Scientist: The target is the bacillithiol system redox-active protein YtxJ from Bacillota: MARAEVIRVQTPGDVDRLLALSAQQPVFLFKHSTTCPISHQAHREWQAYLADPPPGVAHALVRVREERALSLALARRLGVAHASPQAILFRDGRPLWHASHGAITREALRRAALRHGAGP

The starting design is a 70-residue minibinder: DDVEFDLDDPDDRRAIRRFARRLLRLIKRLARKTGDVEGAYRIYSKVHDMVDSRREEKRVLRKLERILRQ

The two are predicted to dock like this:
């Protein structure tokens, strides 16, 4: 079973590369709190979505405590207030869609990716 | 109590998880009391992600319990 590649945001350079990538295709970022039950539930939904994602969308993950500075930097650069769990779909460094907490479901993620990830 | 959590220390990770569960229960009560589910969960995210010690955990939990008793 092939799994979608997920870019781990672990350095400031990863943030820059992710934003640069968003100039070429939509990027779906998941902000995960490894110590939070709500985030583990949302992470299971994220993984279910990743089992068959629409084409043309890149995927990334940042851990909000372990990579706190990077997680907060992404909130500032994308202009989306920090929350965790949070999923943000963005292109050209600008948000197209985001959801937090219980709104993060496999169905919502897939709908967002299909709506905004179309292309060619 | 003032020492920052070490995320590599299993005892500290367990403490943070316990805090997360208790905080979530209080936040759900706050959401019901205020009728503002989005605002309550915004508080949850901010508090859980930014509280770095057992002393801060205790302070936050006491404050929320006081608010909920009113």
């Amino acid at each position: 079973m092939a799994r979608a590649e997920v870019i781990r945001v672990q350095t400031p350079g990863d943030v820059d590369r992710l934003l640069a990538l968003s100039a070429q295709q939509p990027v779906f970022l998941f902000k995960h709190s490894t110590t939070c039950p709500i985030s583990h539930q949302a992470h299971r939904e994220w993984q279910a979505y990743l089992a068959d994602p629409p084409p043309g969308v890149a995927h990334a993950l940042v851990r909000v405590r372990e990579e706190r500075a990077l997680s907060l930097a992404l909130a500032r650069r994308l202009g989306v207030a920090h929350a965790s769990p949070q999923a943000i779909l963005f292109r050209d460094g600008r948000p197209l869609w985001h959801a937090s907490h219980g709104a993060i479901t496999r169905e919502a993620l897939r709908r967002a990716a299909l709506r905004h990830g179309a292309g060619p | 109590d003032d020492v920052e959590f070490d995320l590599d220390d299993p005892d500290d990770r367990r403490a943070i998880r316990r805090f997360a569960r208790r905080l979530l229960r209080l936040i759900k009560r706050l959401a019901r009391k205020t009728g503002d589910v989005e605002g309550a969960y915004r508080i949850y995210s901010k508090v859980h992600d930014m509280v770095d010690s057992r002393r801060e955990e205790k302070r936050v939990l006491r404050k929320l319990e006081r608010i909920l008793r009113q």

Colleague: All structures and outcomes here are computed predictions, not measurements, and real binding may differ.

Scientist: What is the expected outcome of R13→T, relative to the starting design?

Colleague: Binding is likely impaired, so the starting design remains the incumbent, our best so far. Binder R13, in helix 1, has no steady contact with the target here, yet with threonine the binder cannot be placed reliably. The contacts don't explain this, though threonine's branched side chain may suit the helix less well.

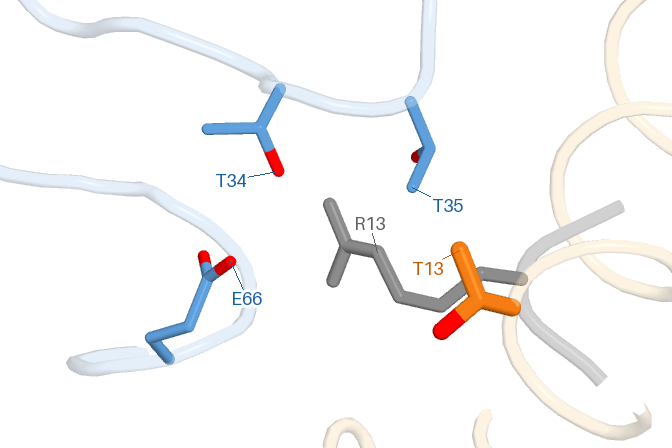
Binder R13→T near target T34, T35 and E66, with the old side chain gray, the new one orange and target residues blue. Here and below, any dashes link polar atoms that lie close in one sampled model; the discussion ignores those that don't recur across predictions.

Scientist: Does binding get worse or better with S45→D/M50→F/L64→V?

Colleague: Better, most likely, and this becomes the incumbent. In binder helix 2, S45 lies against target A83 and hydrogen-bonds to H101 and the S84 backbone. D45 keeps the A83 contact and the H101 bond, loses the S84 bond and also rests against H101.

In the following binder loop, M50 touches target L72, whereas F50 reaches R68 and H82 too, so its ring may cover that patch more fully. Binder position 64, in helix 3, has no lasting contact either way, and binder Y41 loses its backbone hydrogen bond to target H101. No single replacement can take the credit from this comparison.

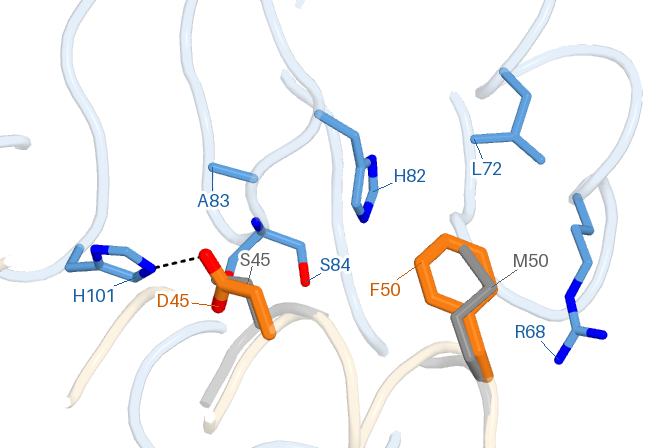
Binder S45→D/M50→F with target R68, L72, H82, A83, S84 and H101.

Scientist: Does D2→N disrupt association with the target?

Colleague: Yes, it is predicted to disrupt it severely, so D2 stays. This binder loop residue has no stable target contact, yet removing its charge leaves no dependable bound arrangement. The contacts offer no explanation.

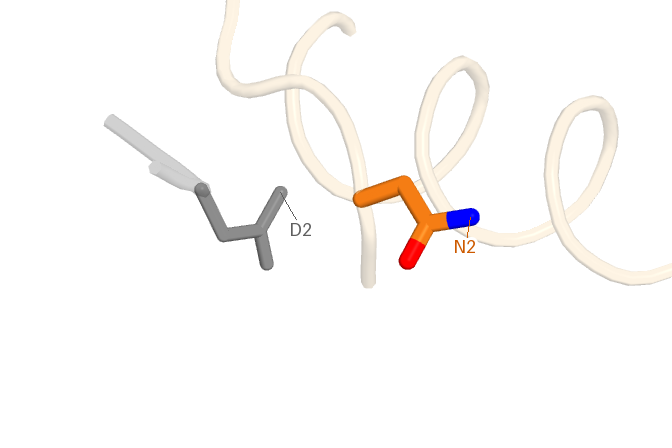
Binder D2→N laid onto the incumbent's pose, with no target residue close enough to draw.

Scientist: What consequence does L7→D/Y41→F/F50→M have?

Colleague: Predicted binding becomes much weaker, and the incumbent stands. Binder L7, in a loop, rests on target R65 and E66; binder Y41, in helix 2, on target I38 and H101; and binder F50 on target R68, L72 and H82. The variant has no reliable placement. Putting a negative charge beside E66 or losing the F50 ring could hurt, but the effects can't be separated.

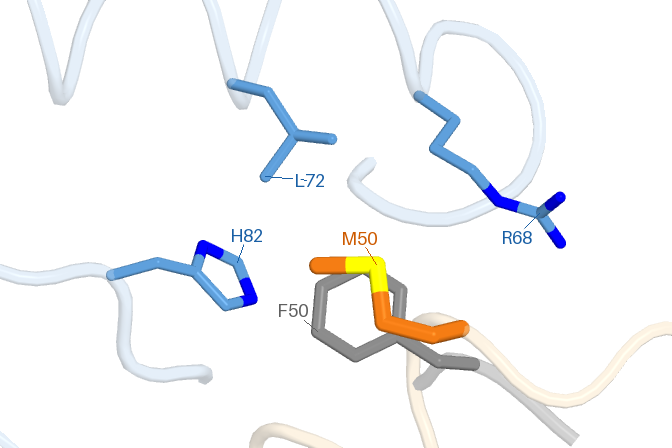
Binder F50→M with target R68, L72 and H82.

Scientist: Is F5→M worse at binding than the incumbent?

Colleague: Yes, it is predicted to be worse, so F5 is kept. Neither side chain at this binder loop position touches the target consistently, which leaves the loss unexplained. Perhaps the ring supports the binder's own structure.

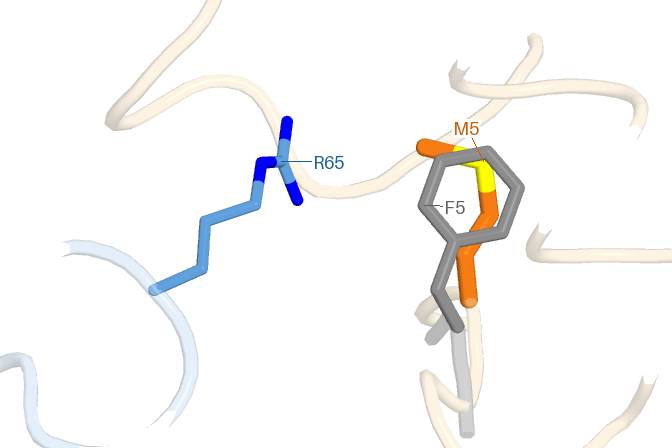
Binder F5→M near target R65.

Scientist: How is D49→T expected to compare with the incumbent?

Colleague: Binding is likely much impaired, and D49 stays. This binder loop residue hydrogen-bonds to target H82 and S84, sits against V64 and makes a backbone hydrogen bond to R68. With threonine, no convincing complex forms. Its shorter, neutral side chain probably can't replace a carboxylate that accepts hydrogen bonds from different directions.

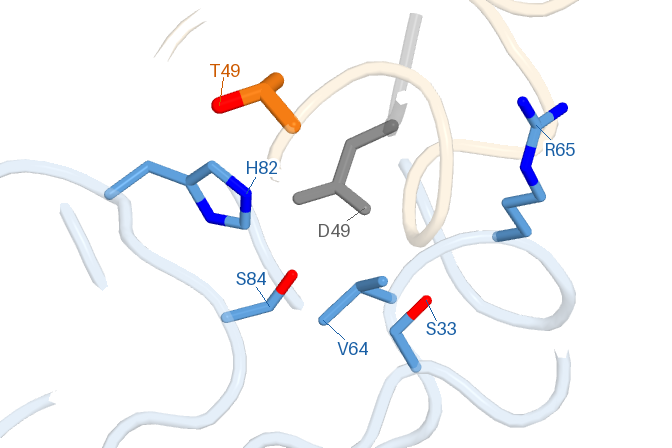
Binder D49→T laid onto the incumbent's pose, with target S33, V64, R65, H82 and S84.

Scientist: Does I16→P make binding worse or better?

Colleague: Far worse, most likely, so it is dropped. Binder I16, in helix 1, nestles against target T35 and R65, while the variant's position on the target is uncertain. Proline lacks the backbone NH needed for helical hydrogen bonding, so it may distort the helix that presents this contact.

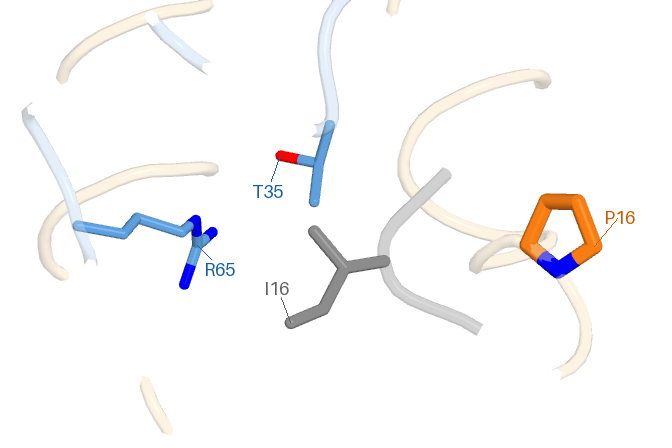
Binder I16→P laid onto the incumbent's pose, with target T35 and R65.

Scientist: Does R17→A/Y41→F/D49→R disrupt association?

Colleague: Yes, severely in the prediction, and the incumbent holds. Binder R17, in helix 1, touches target T35, binder Y41 meets target I38 and H101, and binder D49 bonds to target H82 and S84. The variant finds no clear binding position. A long, positive arginine in place of D49 is a plausible cause, given the threonine result, though the other replacements may contribute.

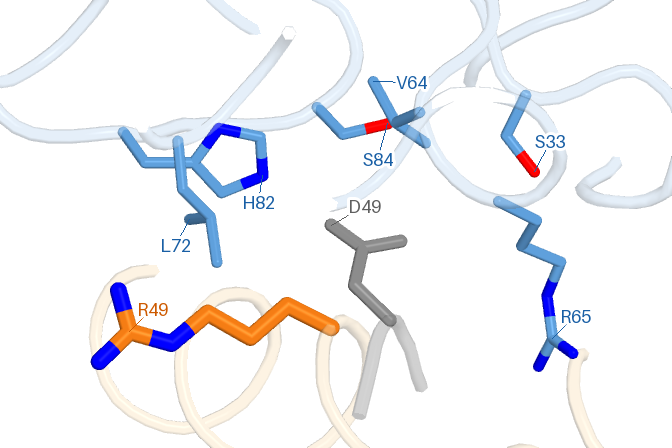
Binder D49→R with target S33, V64, R65, L72, H82 and S84.

Scientist: What does D45→S do to binding?

Colleague: Computed binding becomes much weaker, so D45 stays. Binder D45 contacts target A83 and hydrogen-bonds to H101, and reverting it leaves no trustworthy complex. Yet serine makes those contacts in the starting design. Aspartate's value therefore seems to depend on context, here a binder carrying F50 and V64.

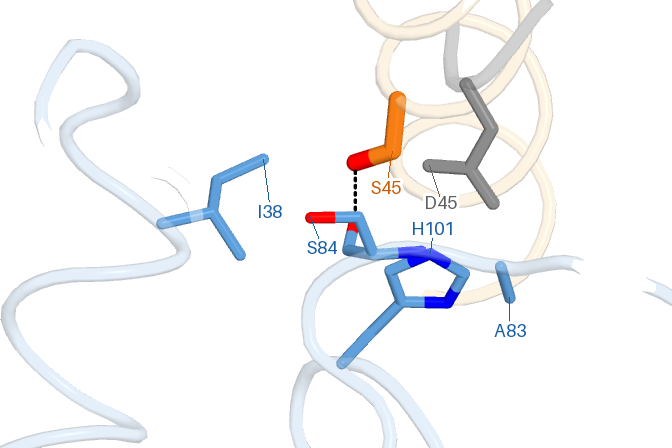
Binder D45→S with target I38, A83, S84 and H101.

Scientist: Is F50→W a worse binder than the incumbent?

Colleague: Yes, far worse as modelled, and F50 remains. The binder's phenyl ring fits against target R68, L72 and H82, whereas tryptophan gives no settled placement. Its larger ring system may not fit there, which suggests that being aromatic is not enough.

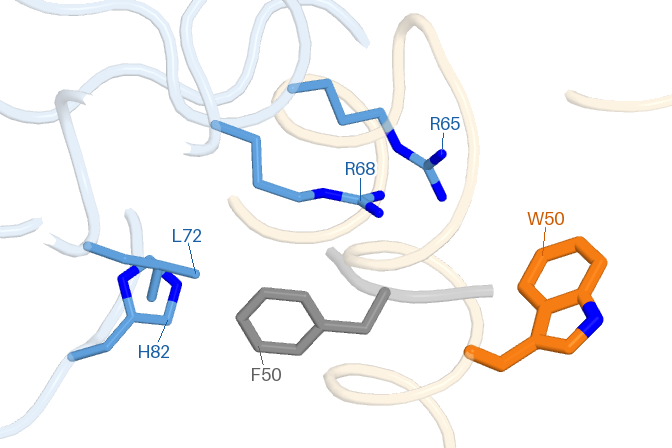
Binder F50→W laid onto the incumbent's pose, with target R65, R68, L72 and H82.

Scientist: What outcome is expected for A20→F?

Colleague: Binding is likely greatly impaired, so A20 is retained. In binder helix 1, it only grazes target T35, C36 and P37, and with phenylalanine the binder has no reliable position. A light contact need not mean spare room: the gap may admit a methyl group but not a ring.

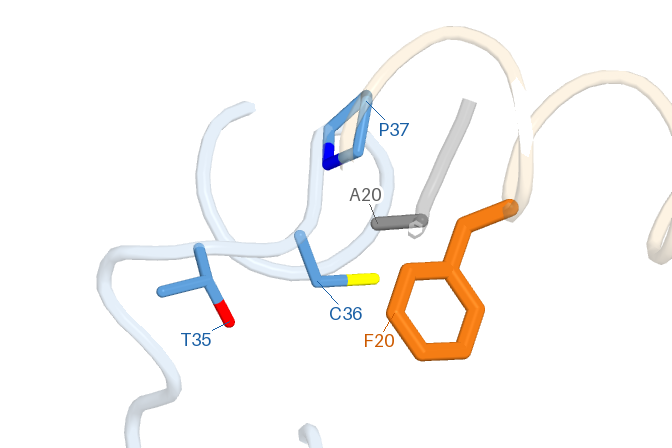
Binder A20→F with target T35, C36 and P37.

Scientist: Is binding worse or better with R17→E?

Colleague: Much better, most likely, and this variant becomes the incumbent. Binder E17 lies against target T35 just as R17 does, but contacts shift elsewhere. Binder R21 now meets target P37, and binder H48 gives up its packing and hydrogen bond with target T35 to bond with the side chain and backbone of S84.

Reversing the charge may ease repulsion within the arginine-rich helix 1 and let the binder settle differently. That is an inference, since the contact at position 17 doesn't itself explain the gain.

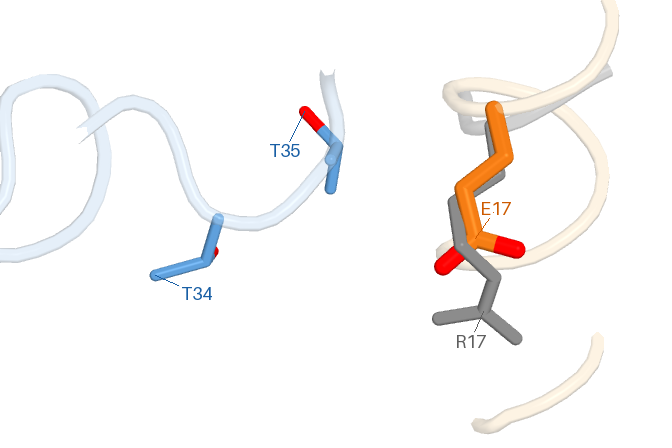
Binder R17→E with target T34 and T35.

Scientist: Does I16→M disrupt the binder's association with the target?

Colleague: Yes, association is predicted to weaken, so I16 stays. Both side chains touch target T35 and R65, so no lost partner accounts for it. The compact, branched isoleucine may fill this spot more snugly than flexible methionine.

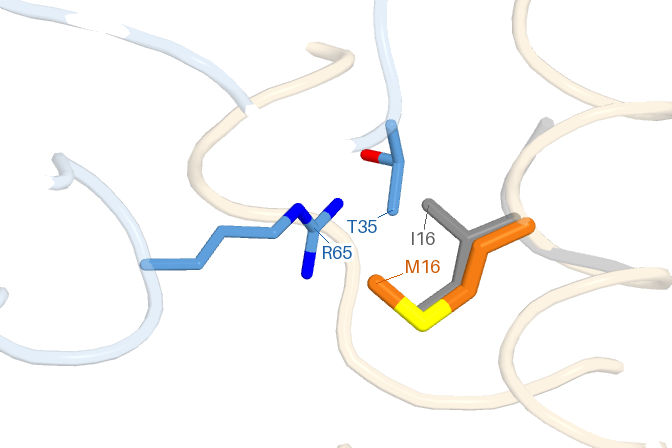
Binder I16→M with target T35 and R65.

Scientist: What is the consequence of Y41→F/D45→S/H48→P?

Colleague: Binding is expected to become much weaker, and none is kept. In the incumbent, binder Y41 touches target H101, and binder D45 now bonds to the target's S84 backbone as well as H101. Binder H48, in the loop, contacts target C36, bonds to S84 and makes a backbone hydrogen bond to R65.

The variant yields no credible complex. Proline removes the histidine ring and may reshape the loop, but D45→S is already damaging alone in the previous incumbent, so the blame can't be assigned.

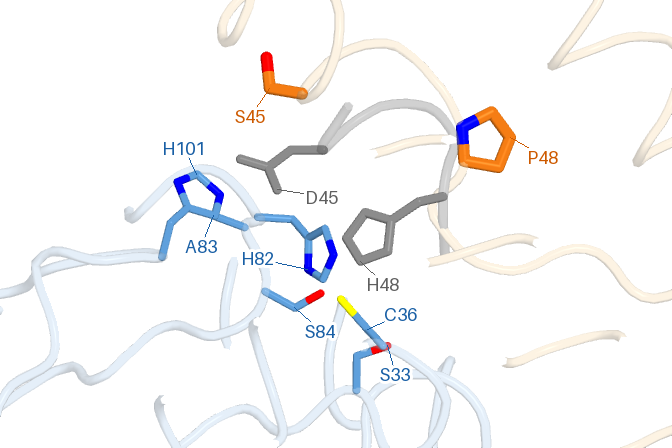
Binder D45→S/H48→P laid onto the incumbent's pose, with target S33, C36, H82, A83, S84 and H101.

Scientist: Does Y41→Q bind worse than the incumbent?

Colleague: Yes, far worse by prediction, so Y41 stays. The binder's tyrosine leans on target H101, and with glutamine the bound arrangement becomes uncertain. A flexible polar chain probably can't supply the ring's broad surface. Whether the hydroxyl matters is unclear, because Y41→F appears only alongside other replacements.

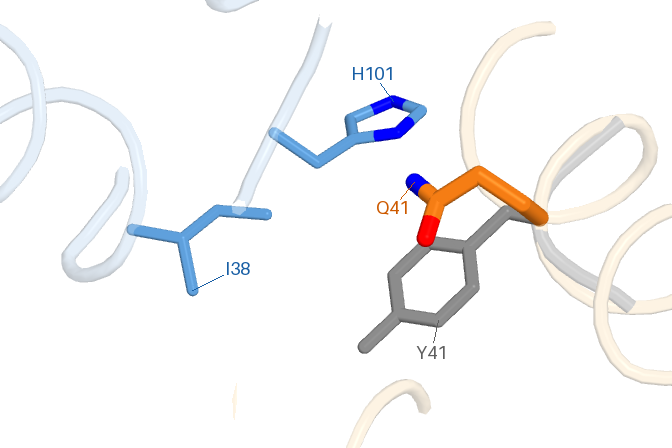
Binder Y41→Q laid onto the incumbent's pose, with target I38 and H101.

Scientist: What is expected of D45→M/D49→N/F50→Y relative to the incumbent?

Colleague: Binding is likely severely impaired, and the incumbent is unchanged. Binder D45 bonds to target S84 and H101, binder D49 now to target S33 as well as H82 and S84, and binder F50 covers target R68, L72 and H82. The variant can't be positioned with confidence. Losing both carboxylates may undo the hydrogen-bond network, and the added hydroxyl may crowd the ring's site, but neither effect is isolated.

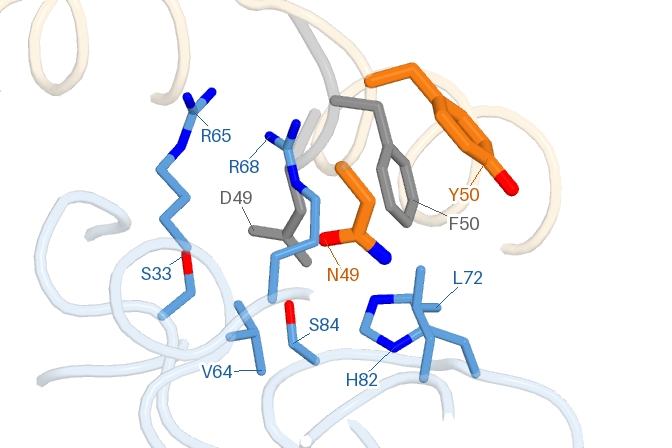
Binder D49→N/F50→Y laid onto the incumbent's pose, with target S33, V64, R65, R68, L72, H82 and S84.

Scientist: Does D45→K/D49→L/D52→S make binding worse or better?

Colleague: Much worse, most likely, so all three aspartates stay. Binder D45 and D49 supply hydrogen bonds around target S84, while binder D52, in the loop, forms salt bridges with target R65 and R68. No dependable complex emerges without them. Positive, hydrophobic and small neutral side chains presumably match these partners poorly, though each one's share is unknown.

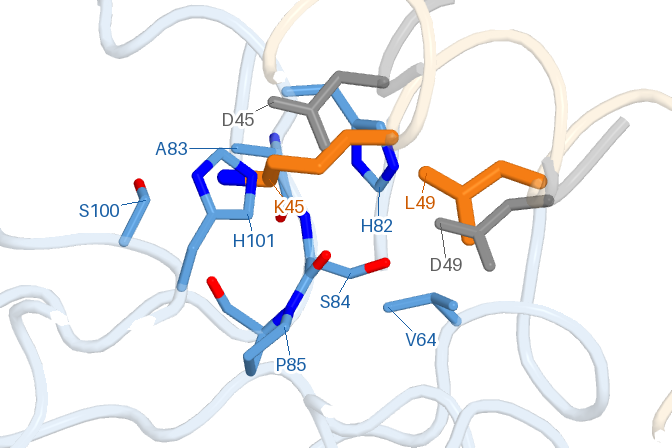
Binder D45→K/D49→L laid onto the incumbent's pose, with target V64, H82, A83, S84 and H101 among the residues drawn.

Scientist: Does E65→R disrupt association?

Colleague: No, predicted association is about the same, and the incumbent keeps E65. Neither residue at this position in binder helix 3 makes a steady target contact, which may be why the charge reversal is tolerated.

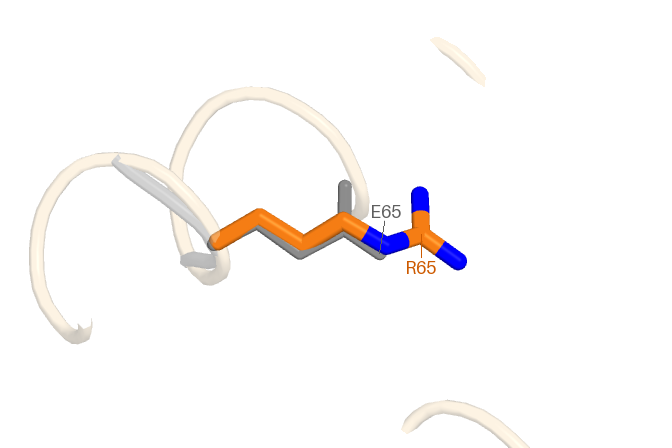
Binder E65→R, with no target residue close enough to draw.

Scientist: Which design is best overall?

Colleague: The one carrying R17→E/S45→D/M50→F/L64→V. It is predicted to bind far better than the start, with a confidently modelled interface.

Its sequence is: DDVEFDLDDPDDRRAIERFARRLLRLIKRLARKTGDVEGAYRIYDKVHDFVDSRREEKRVLRKVERILRQ

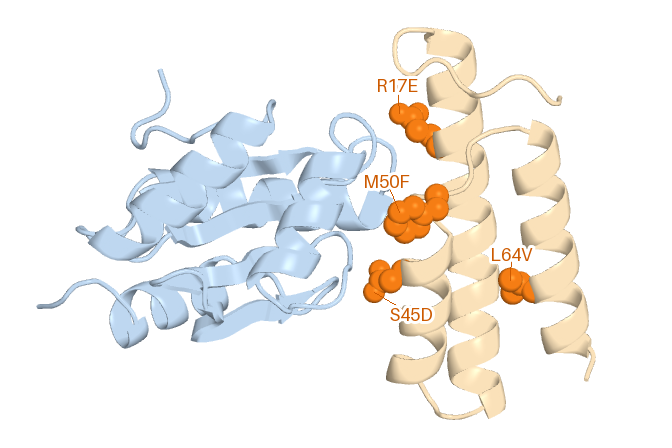
The final complex, with the target pale blue, the binder pale orange and side chains that differ from the start as orange spheres.

Scientist: What does this target want from a binder?

Colleague: The predictions favor an acidic surface on the binder's helix 2 and following loop. That means aspartate at 45 for target S84 and H101, at 49 for target S33, H82 and S84, and at 52 for target R65 and R68, although D52 is never replaced alone. Binder H48 adds hydrogen bonds to target S84, while backbone bonds from binder H48, D49 and V51 tie the loop to those two arginines.

Around this, they favor well-fitted packing: binder F50 on target R68, L72 and H82, binder Y41 on target H101, and binder I16 on target T35 and R65. Binder L7 lies on target R65 and E66, and binder L24 and Y44 on target I38. In helix 1, glutamate is preferred to arginine at 17. In that setting, binder R21 touches target P37, and binder R13 hydrogen-bonds to target T34 and forms a salt bridge with E66.

They disfavor a bulky ring at binder position 20, tryptophan at 50, glutamine at 41, proline or methionine at 16, threonine at 13, and giving up D45 or D49. They also favor keeping binder D2 and F5, so a residue without a steady target contact is not necessarily free to change.